Interviewer: How can a helical minibinder grip a surface that mixes greasy side chains, charged groups and exposed backbone? That is the problem posed by this site on an EndoU nuclease domain-containing protein from Brevibacillus.

The target sequence is: MLEGEINEKGKAVGWHHEPSSRTNRIVGSQTNPDSHGVYDGVVDIFNGTSYVRKEQTSSFFPKHWSADDVMTAIYEVYVDAIPSIKPSGTEFIRKWEGRHSSGIKIEMWLDKDGRITTAYPIYEP

The starting binder is: MSELERWLLEEFAELLEFARSLDGRRVEEQDLQVFSWMMHDFKEEFEARYAALGGRDEELYRKFERALNVLRRKRFRIIERLQAQNQ

The predicted pose of the binder on its target:
């Protein structure tokens, strides 16, 4: 999910680490990085033939992080991640969150088996 | 022992008992959610009380860190079981 894709509904999703794609693009200017190096931008995701505008902005991990740095951070947060809302029944809660040692808040979506399906940083200006 | 250390040991025992209660039965995603939130509450409460007392008892903090690491391993085991059960 860091590289971006087009889902089965034809919508552009993902792309949260700028160096992880050589073909996607930030359209116009991006925000100034927050105190942790996270930034936002409007993005186009390449589908192999054309660009599809992502309806929501993308938040990006710091530009100087390697892909390994990003994956390590996601996994470190996963170790201590919690549901975004306090469990109160048998409700399946997909959105989870935690805070990385860098100070970056990371949101992630888990399936019923606890697998990460997507993860991204939260821009906190 | 201090009130905070007593609290630490009691809460740790409760979380370990939760993890142990899962032995021998099918785990569910709700078990991961609840245990994750229990660990969060444990960590946040200890950190807050430790800071309020001045944050100077290094031996107590190391005991907390060791307890937290044990709980992290228990949580990861729940994840492993969830993935294995649904193969």
């Amino acid at each position: 999910m860091l590289e971006g894709e087009i889902n089965e509904k034809g919508k552009a999703v993902g792309w949260h680490h700028e160096p992880s794609s050589r073909t996607n693009r930030i359209v116009g200017s991006q925000t100034n990085p927050d105190s942790h190096g996270v930034y936002d931008g409007v993005v186009d995701i390449f589908n192999g033939t054309s660009y599809v505008r992502k309806e929501q902005t993308s938040s990006f991990f710091p530009k100087h992080w390697s892909a390994d740095d990003v994956m390590t951070a996601i996994y470190e947060v996963y170790v201590d991640a919690i549901p975004s809302i306090k469990p109160s029944g048998t409700e399946f809660i997909r959105k989870w969150e935690g805070r990385h040692s860098s100070g970056i808040k990371i949101e992630m979506w888990l399936d019923k088996d606890g697998r990460i399906t997507t993860a991204y940083p939260i821009y906190e200006p | 022992m201090s009130e905070l250390e007593r609290w630490l040991l009691e809460e740790f025992a409760e979380l370990l008992e939760f993890a142990r209660s899962l032995d021998g039965r099918r785990v569910e995603e709700q078990d991961l959610q609840v245990f994750s939130w229990m660990m969060h509450d444990f960590k946040e409460e200890f950190e807050a009380r430790y800071a309020a007392l001045g944050g100077r008892d290094e031996e107590l903090y190391r005991k907390f860190e060791r307890a937290l690491n044990v709980l992290r391993r228990k949580r990861f085991r729940i994840i492993e079981r969830l993935q294995a059960q649904n193969q």

Designer: The binder meets the site with its second and third helices, and every substitution we discuss is in the binder. All structures and outcomes here are computed, with no binding measurements behind them.

Interviewer: Does isoleucine in place of Leu32, with tyrosine in place of Arg72, weaken binding?

Designer: Yes, the predicted loss is large. In the starting design, Leu32 on helix two touches the target's Trp96, while Arg72 on helix three lies against its Val79 and forms a salt bridge with its Asp80. Tyrosine cannot supply that charge, but the variant has no reliable modelled arrangement, so I cannot divide the blame.

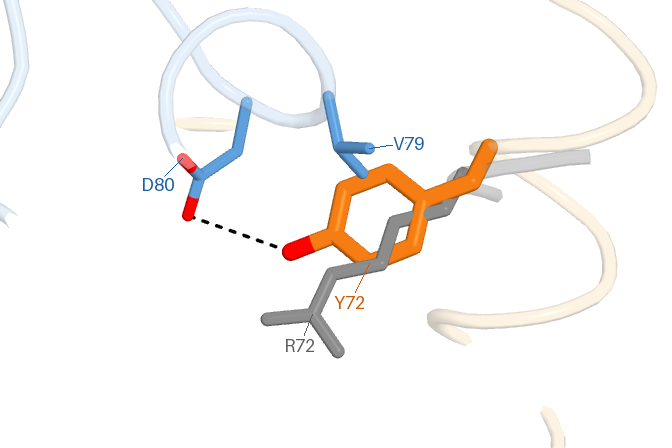
Tyrosine in place of Arg72 near the target's Val79 and Asp80, with the old side chain gray, the new one orange and target residues blue. These views use one predicted model apiece and draw its polar contacts as dashes; the text goes by what most predictions agree on, which may be fewer bonds.

Interviewer: Suppose the running best acquires arginine in place of Glu29. Which way would binding move?

Designer: Upward, the predictions say. Glutamate on helix two touches the target's Phe92 and Lys112. Arginine keeps the Phe92 contact and hydrogen-bonds to the target backbone at Ile93, Leu110, Asp111 and Lys112. Its long reach and hydrogen-bond donors probably suit those carbonyls. This becomes the running best.

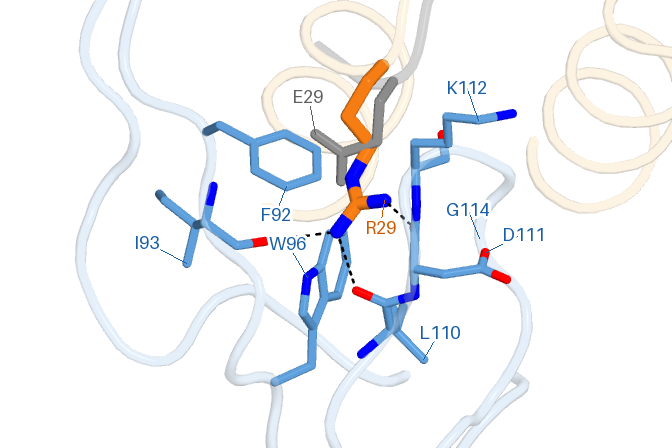
Arginine in place of Glu29, with the target's Phe92, Ile93, Leu110, Asp111 and Lys112.

Interviewer: Tell me whether glutamine in place of Arg72 affects binding.

Designer: It seems to: predicted binding weakens greatly, and no convincing complex emerges. Glutamine is polar but shorter and neutral, so losing the salt bridge to the target's Asp80 is the likely cause.

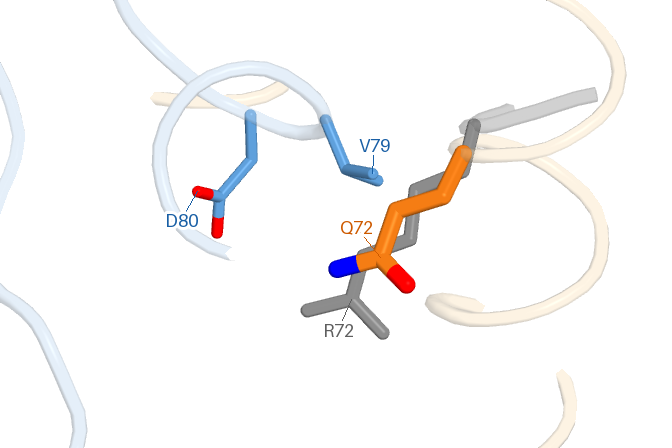
Glutamine in place of Arg72, beside the target's Val79 and Asp80.

Interviewer: What's the verdict on that same glutamine in place of Arg72, plus phenylalanine in place of Ile79?

Designer: Unfavorable: much weaker predicted binding, again without a dependable fit. The binder's Ile79 normally rests against the target's Tyr78. An aromatic ring there offers no rescue, but since the glutamine is damaging alone, we learn little about phenylalanine.

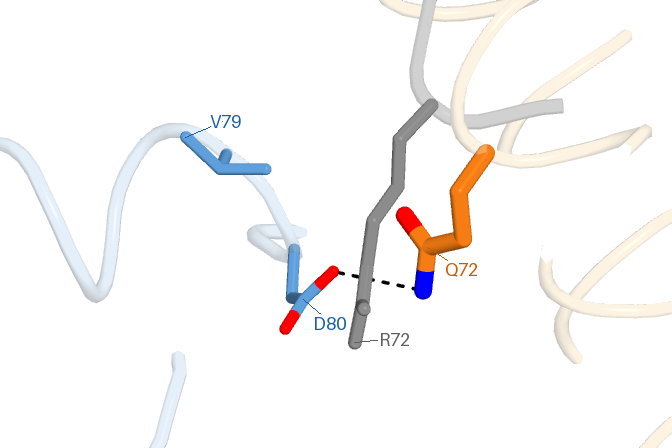
Glutamine in place of Arg72 in the paired variant, with the target's Val79 and Asp80.

Interviewer: Weaker or stronger: the binder with glutamate in place of both Arg29 and Gln30?

Designer: Weaker, as modelled. Position 29 still touches the target's Phe92 but gives up its backbone hydrogen bonds, while position 30 shifts from the target's Gly89 to Thr90. Glutamate cannot donate to carbonyls, which may explain the decline, though either substitution could contribute.

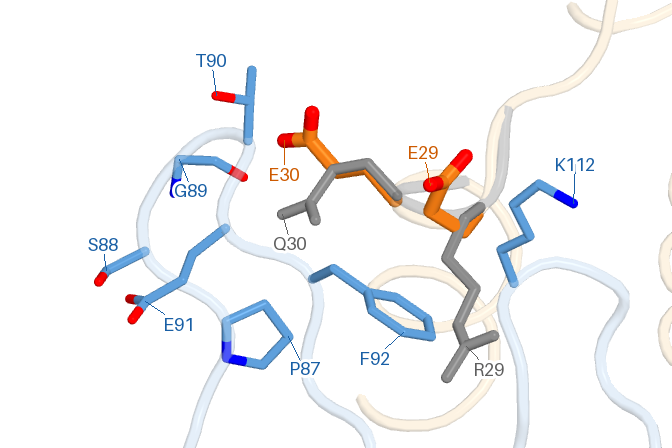
Glutamate in place of Arg29 and Gln30, near the target's Gly89, Thr90, Phe92 and Lys112.

Interviewer: Does lysine in place of Arg29, with glutamine in place of Trp37, weaken binding?

Designer: Yes, it is predicted to. Lysine keeps the charge and touches the target's Phe92 and Lys112, but lacks arginine's backbone bonds. Trp37 on helix two covers the target's loop at Ile82, Pro83, Ile85, Lys86 and Pro87, whereas glutamine only grazes the prolines. Either loss might matter.

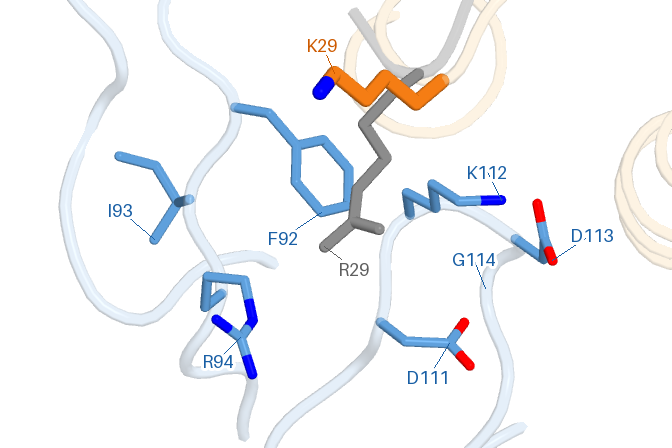
Lysine in place of Arg29, with the target's Phe92, Ile93, Asp111 and Lys112.

Interviewer: If the running best acquires asparagine in place of Gln83, where does binding go?

Designer: Sharply downward, most likely, with no trustworthy complex predicted. Gln83, late in helix three, lies against the target's Asp113 and Arg115. Asparagine has the same amide on a shorter side chain, so reach may be what matters.

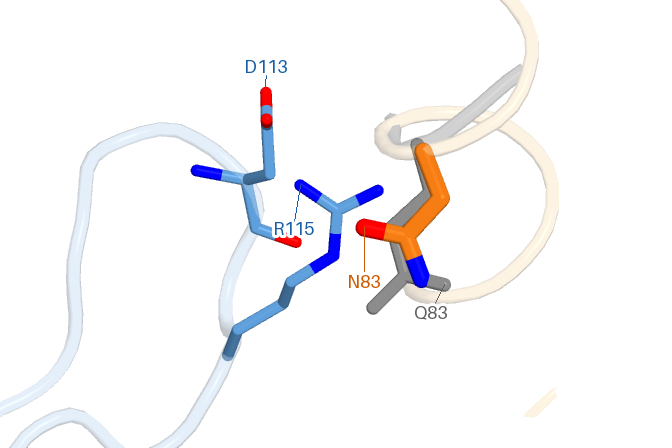
Asparagine in place of Gln83, near the target's Asp113 and Arg115.

Interviewer: Do isoleucine in place of Trp37 and lysine in place of Arg75 affect binding?

Designer: They seem to: predicted binding improves greatly, and both enter the running best. Isoleucine touches just the target's Pro83 and Pro87. Lysine, on helix three, keeps arginine's hydrogen bonds to the target backbone at Tyr78, Val79 and Ala81, and also nestles against Val79. Meanwhile the binder's Arg29 loses its backbone bonds to the target's Ile93, Leu110 and Asp111. These contacts don't readily explain so large a gain.

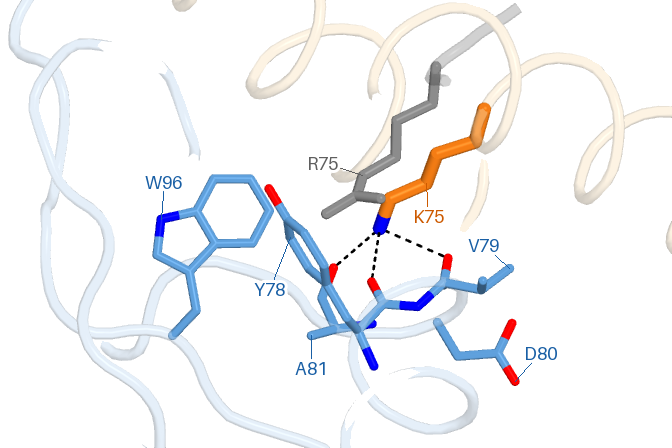
Lysine in place of Arg75, with the target's Tyr78, Val79 and Ala81.

Interviewer: What's the verdict on isoleucine in place of Gln33 and tyrosine in place of Gln83?

Designer: Unfavorable: predicted binding falls steeply, and the binder has no clear placement. Gln33 on helix two sits among the target's Pro83, Pro87, Phe92 and Trp96, hydrogen-bonding to the backbone of Glu91 and Ile93. Isoleucine's side chain cannot make those bonds. Tyrosine also alters the contact with the target's Arg115, so the cause is uncertain.

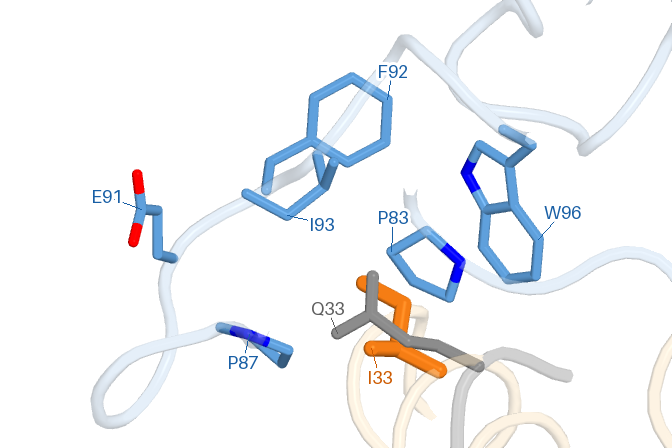
Isoleucine in place of Gln33, among the target's Pro83, Pro87, Glu91, Phe92, Ile93 and Trp96.

Interviewer: Weaker or stronger: glutamate in place of Arg29, with arginine in place of Lys75?

Designer: Neither, by prediction, so the running best stands. Glutamate keeps the contacts with the target's Phe92 and Lys112 and adds a salt bridge to that lysine. Arginine makes the same backbone bonds as Lys75. Arg29 may matter less now that its own backbone bonds are gone. This also hints that Ile37 drives the earlier gain, although these reversals could offset each other.

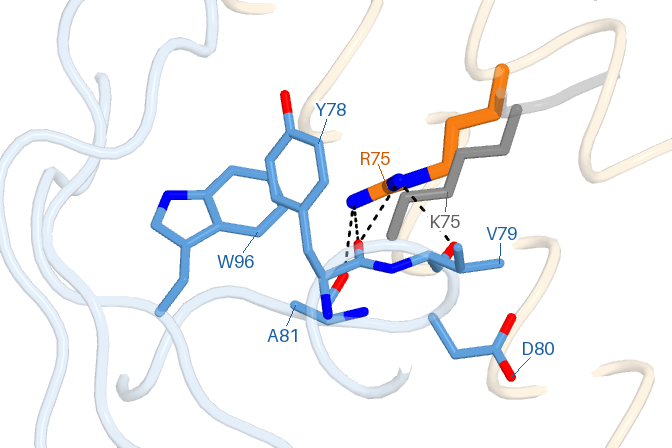
Arginine in place of Lys75, with the target's Tyr78, Val79 and Ala81.

Interviewer: Does isoleucine in place of Gln33, with tryptophan in place of His40, weaken binding?

Designer: Yes, severely in the prediction, leaving no credible complex. His40 on helix two touches the target's Ile82, where tryptophan may be too bulky. Both variants with Ile33 fare badly, which casts suspicion on losing glutamine's hydrogen bonds without proving it.

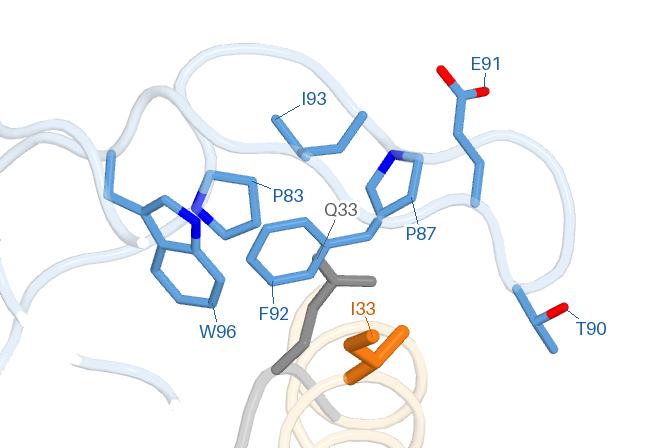
Isoleucine in place of Gln33, near the target's Glu91, Phe92, Ile93 and Trp96.

Interviewer: Give the running best histidine in place of Lys75 and glutamate in place of Gln87. Which way does binding move?

Designer: Far downward, the predictions suggest. Histidine keeps the backbone bond to the target's Val79 but loses those to Tyr78 and Ala81. At the binder's tail, glutamate turns a faint contact with the target's Arg115 into a salt bridge. I infer that it cannot make up for a shorter, mostly neutral residue at 75.

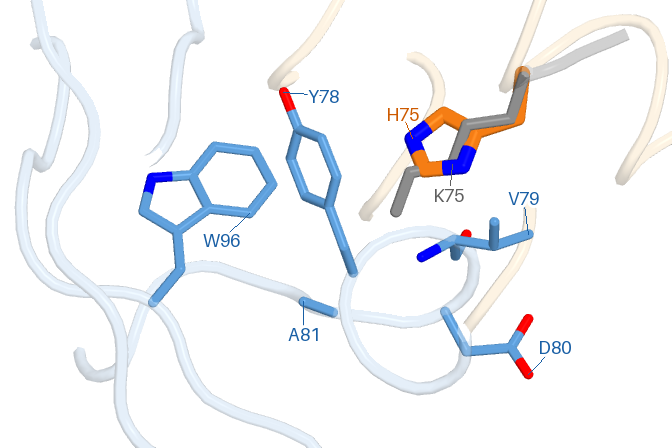
Histidine in place of Lys75, with the target's Tyr78, Val79 and Ala81.

Interviewer: Tell me whether tyrosine in place of Ser36 affects binding.

Designer: It appears to: computed binding is much weaker, with no settled arrangement. Ser36 on helix two sits against the target's Trp96, and there is probably too little room for a large ring.

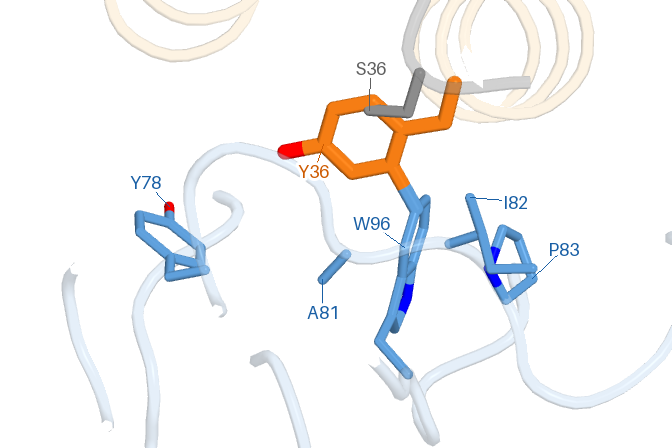
Tyrosine in place of Ser36, near the target's Ile82, Pro83 and Trp96.

Interviewer: What's the verdict on tyrosine in place of Arg29 and methionine in place of Ser36?

Designer: Unfavorable: a large predicted loss, despite new contacts. Tyrosine adds hydrogen bonds to the target's Trp96 and Ile93 backbone, and methionine reaches beyond Trp96 to Asp80. However, the binder's Lys75 loses its bond to the target's Ala81. Bulk at 36 may be displacing the helices, though tyrosine could share the blame.

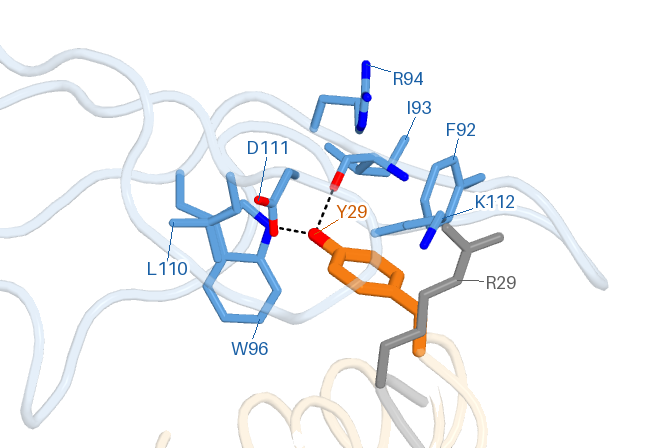
Tyrosine in place of Arg29, with the target's Phe92, Ile93, Trp96 and Lys112.

Interviewer: Weaker or stronger: tyrosine in place of both Arg72 and Leu82?

Designer: Much weaker, as predicted, and the binder cannot be placed with confidence. Leu82 on helix three normally touches the target's Asp113. Its replacement is hard to judge, because the salt bridge to the target's Asp80 goes too, and every variant lacking Arg72 suffers similarly.

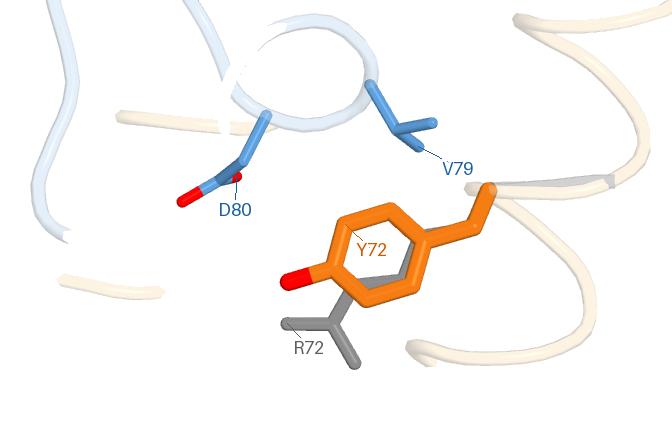
Tyrosine in place of Arg72, beside the target's Val79 and Asp80.

Interviewer: Does methionine in place of both Leu32 and Phe76 weaken binding?

Designer: No, it strengthens predicted binding, and both join the running best. Leu32 by now only brushes the target's Tyr78 and Trp96, while Met32 settles against Trp96 and Gly114. Phe76 on helix three has no lasting contact, while Met76 meets the target's Tyr78 and Val79. Flexible nonpolar chains plausibly fit these surfaces better, though neither is tried alone.

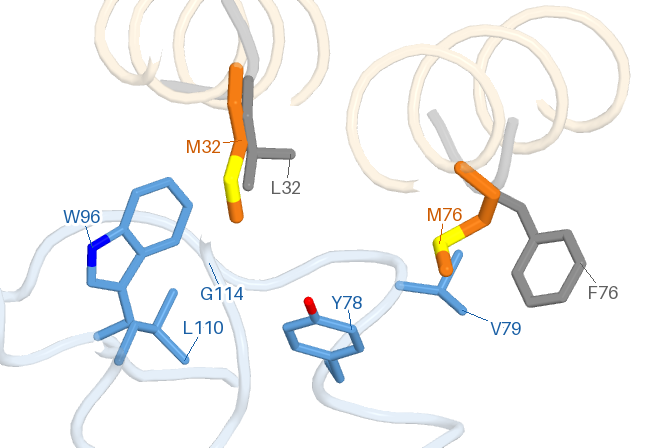
Methionine in place of Leu32 and Phe76, with the target's Tyr78, Val79, Trp96 and Gly114.

Interviewer: If the running best acquires phenylalanine in place of Lys75 and leucine in place of Gln87, where does binding go?

Designer: Steeply downward, most likely. In the model, phenylalanine still touches the target's Val79 but loses all of lysine's backbone bonds. Leucine merely skims the target's Arg115, where glutamine has no stable contact. As with histidine, the lost bonds at 75 are the likelier cause.

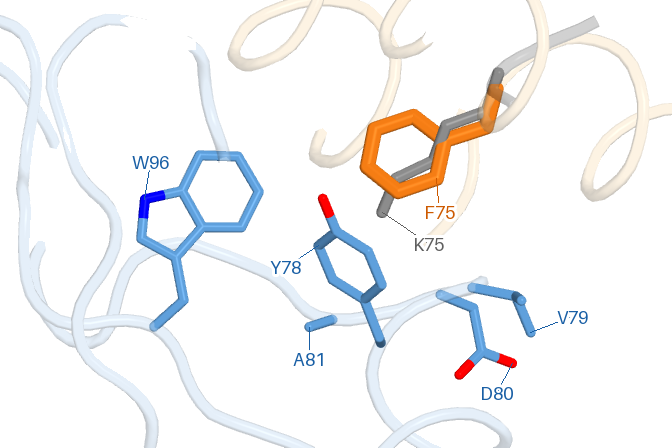
Phenylalanine in place of Lys75, with the target's Tyr78, Val79 and Ala81.

Interviewer: Which design is best overall?

Designer: The one carrying Arg29, Met32, Ile37, Lys75 and Met76. It has a confidently modelled interface and is predicted to bind far better than the starting design.

Its sequence is: MSELERWLLEEFAELLEFARSLDGRRVERQDMQVFSIMMHDFKEEFEARYAALGGRDEELYRKFERALNVLRRKKMRIIERLQAQNQ

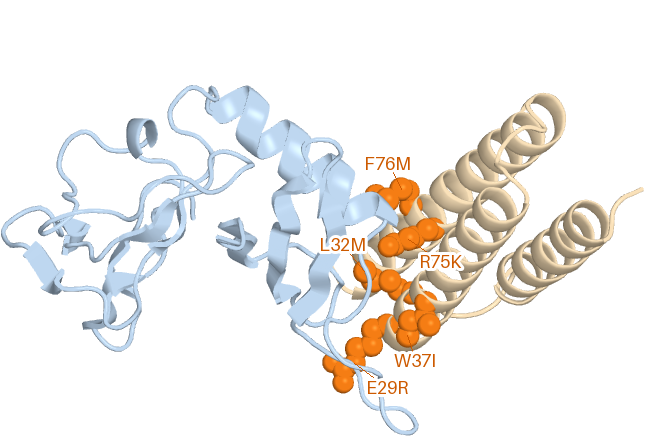
The whole final complex, with the target pale blue, the binder pale orange and side chains that differ from the start as orange spheres.

Interviewer: What does this target want from a binder?

Designer: The predictions favor well-placed polar anchors. These are arginine at binder position 72 for the target's Asp80, lysine or arginine at 75 for its backbone at Tyr78, Val79 and Ala81, and glutamine at 83 near its Asp113 and Arg115. Glutamine at 33 probably belongs with them, bonding to the target backbone at Glu91 and Ile93.

Around these, they favor moderately sized nonpolar side chains: methionine at 32 and 76 against the target's Trp96, Tyr78 and Val79, and isoleucine at 37 against its Pro83 and Pro87. Arginine at 29 helps early but later looks replaceable. They argue against bulk at 36, rings at 75, shortening 83 and removing the charge at 72, even where a variant gains contacts elsewhere.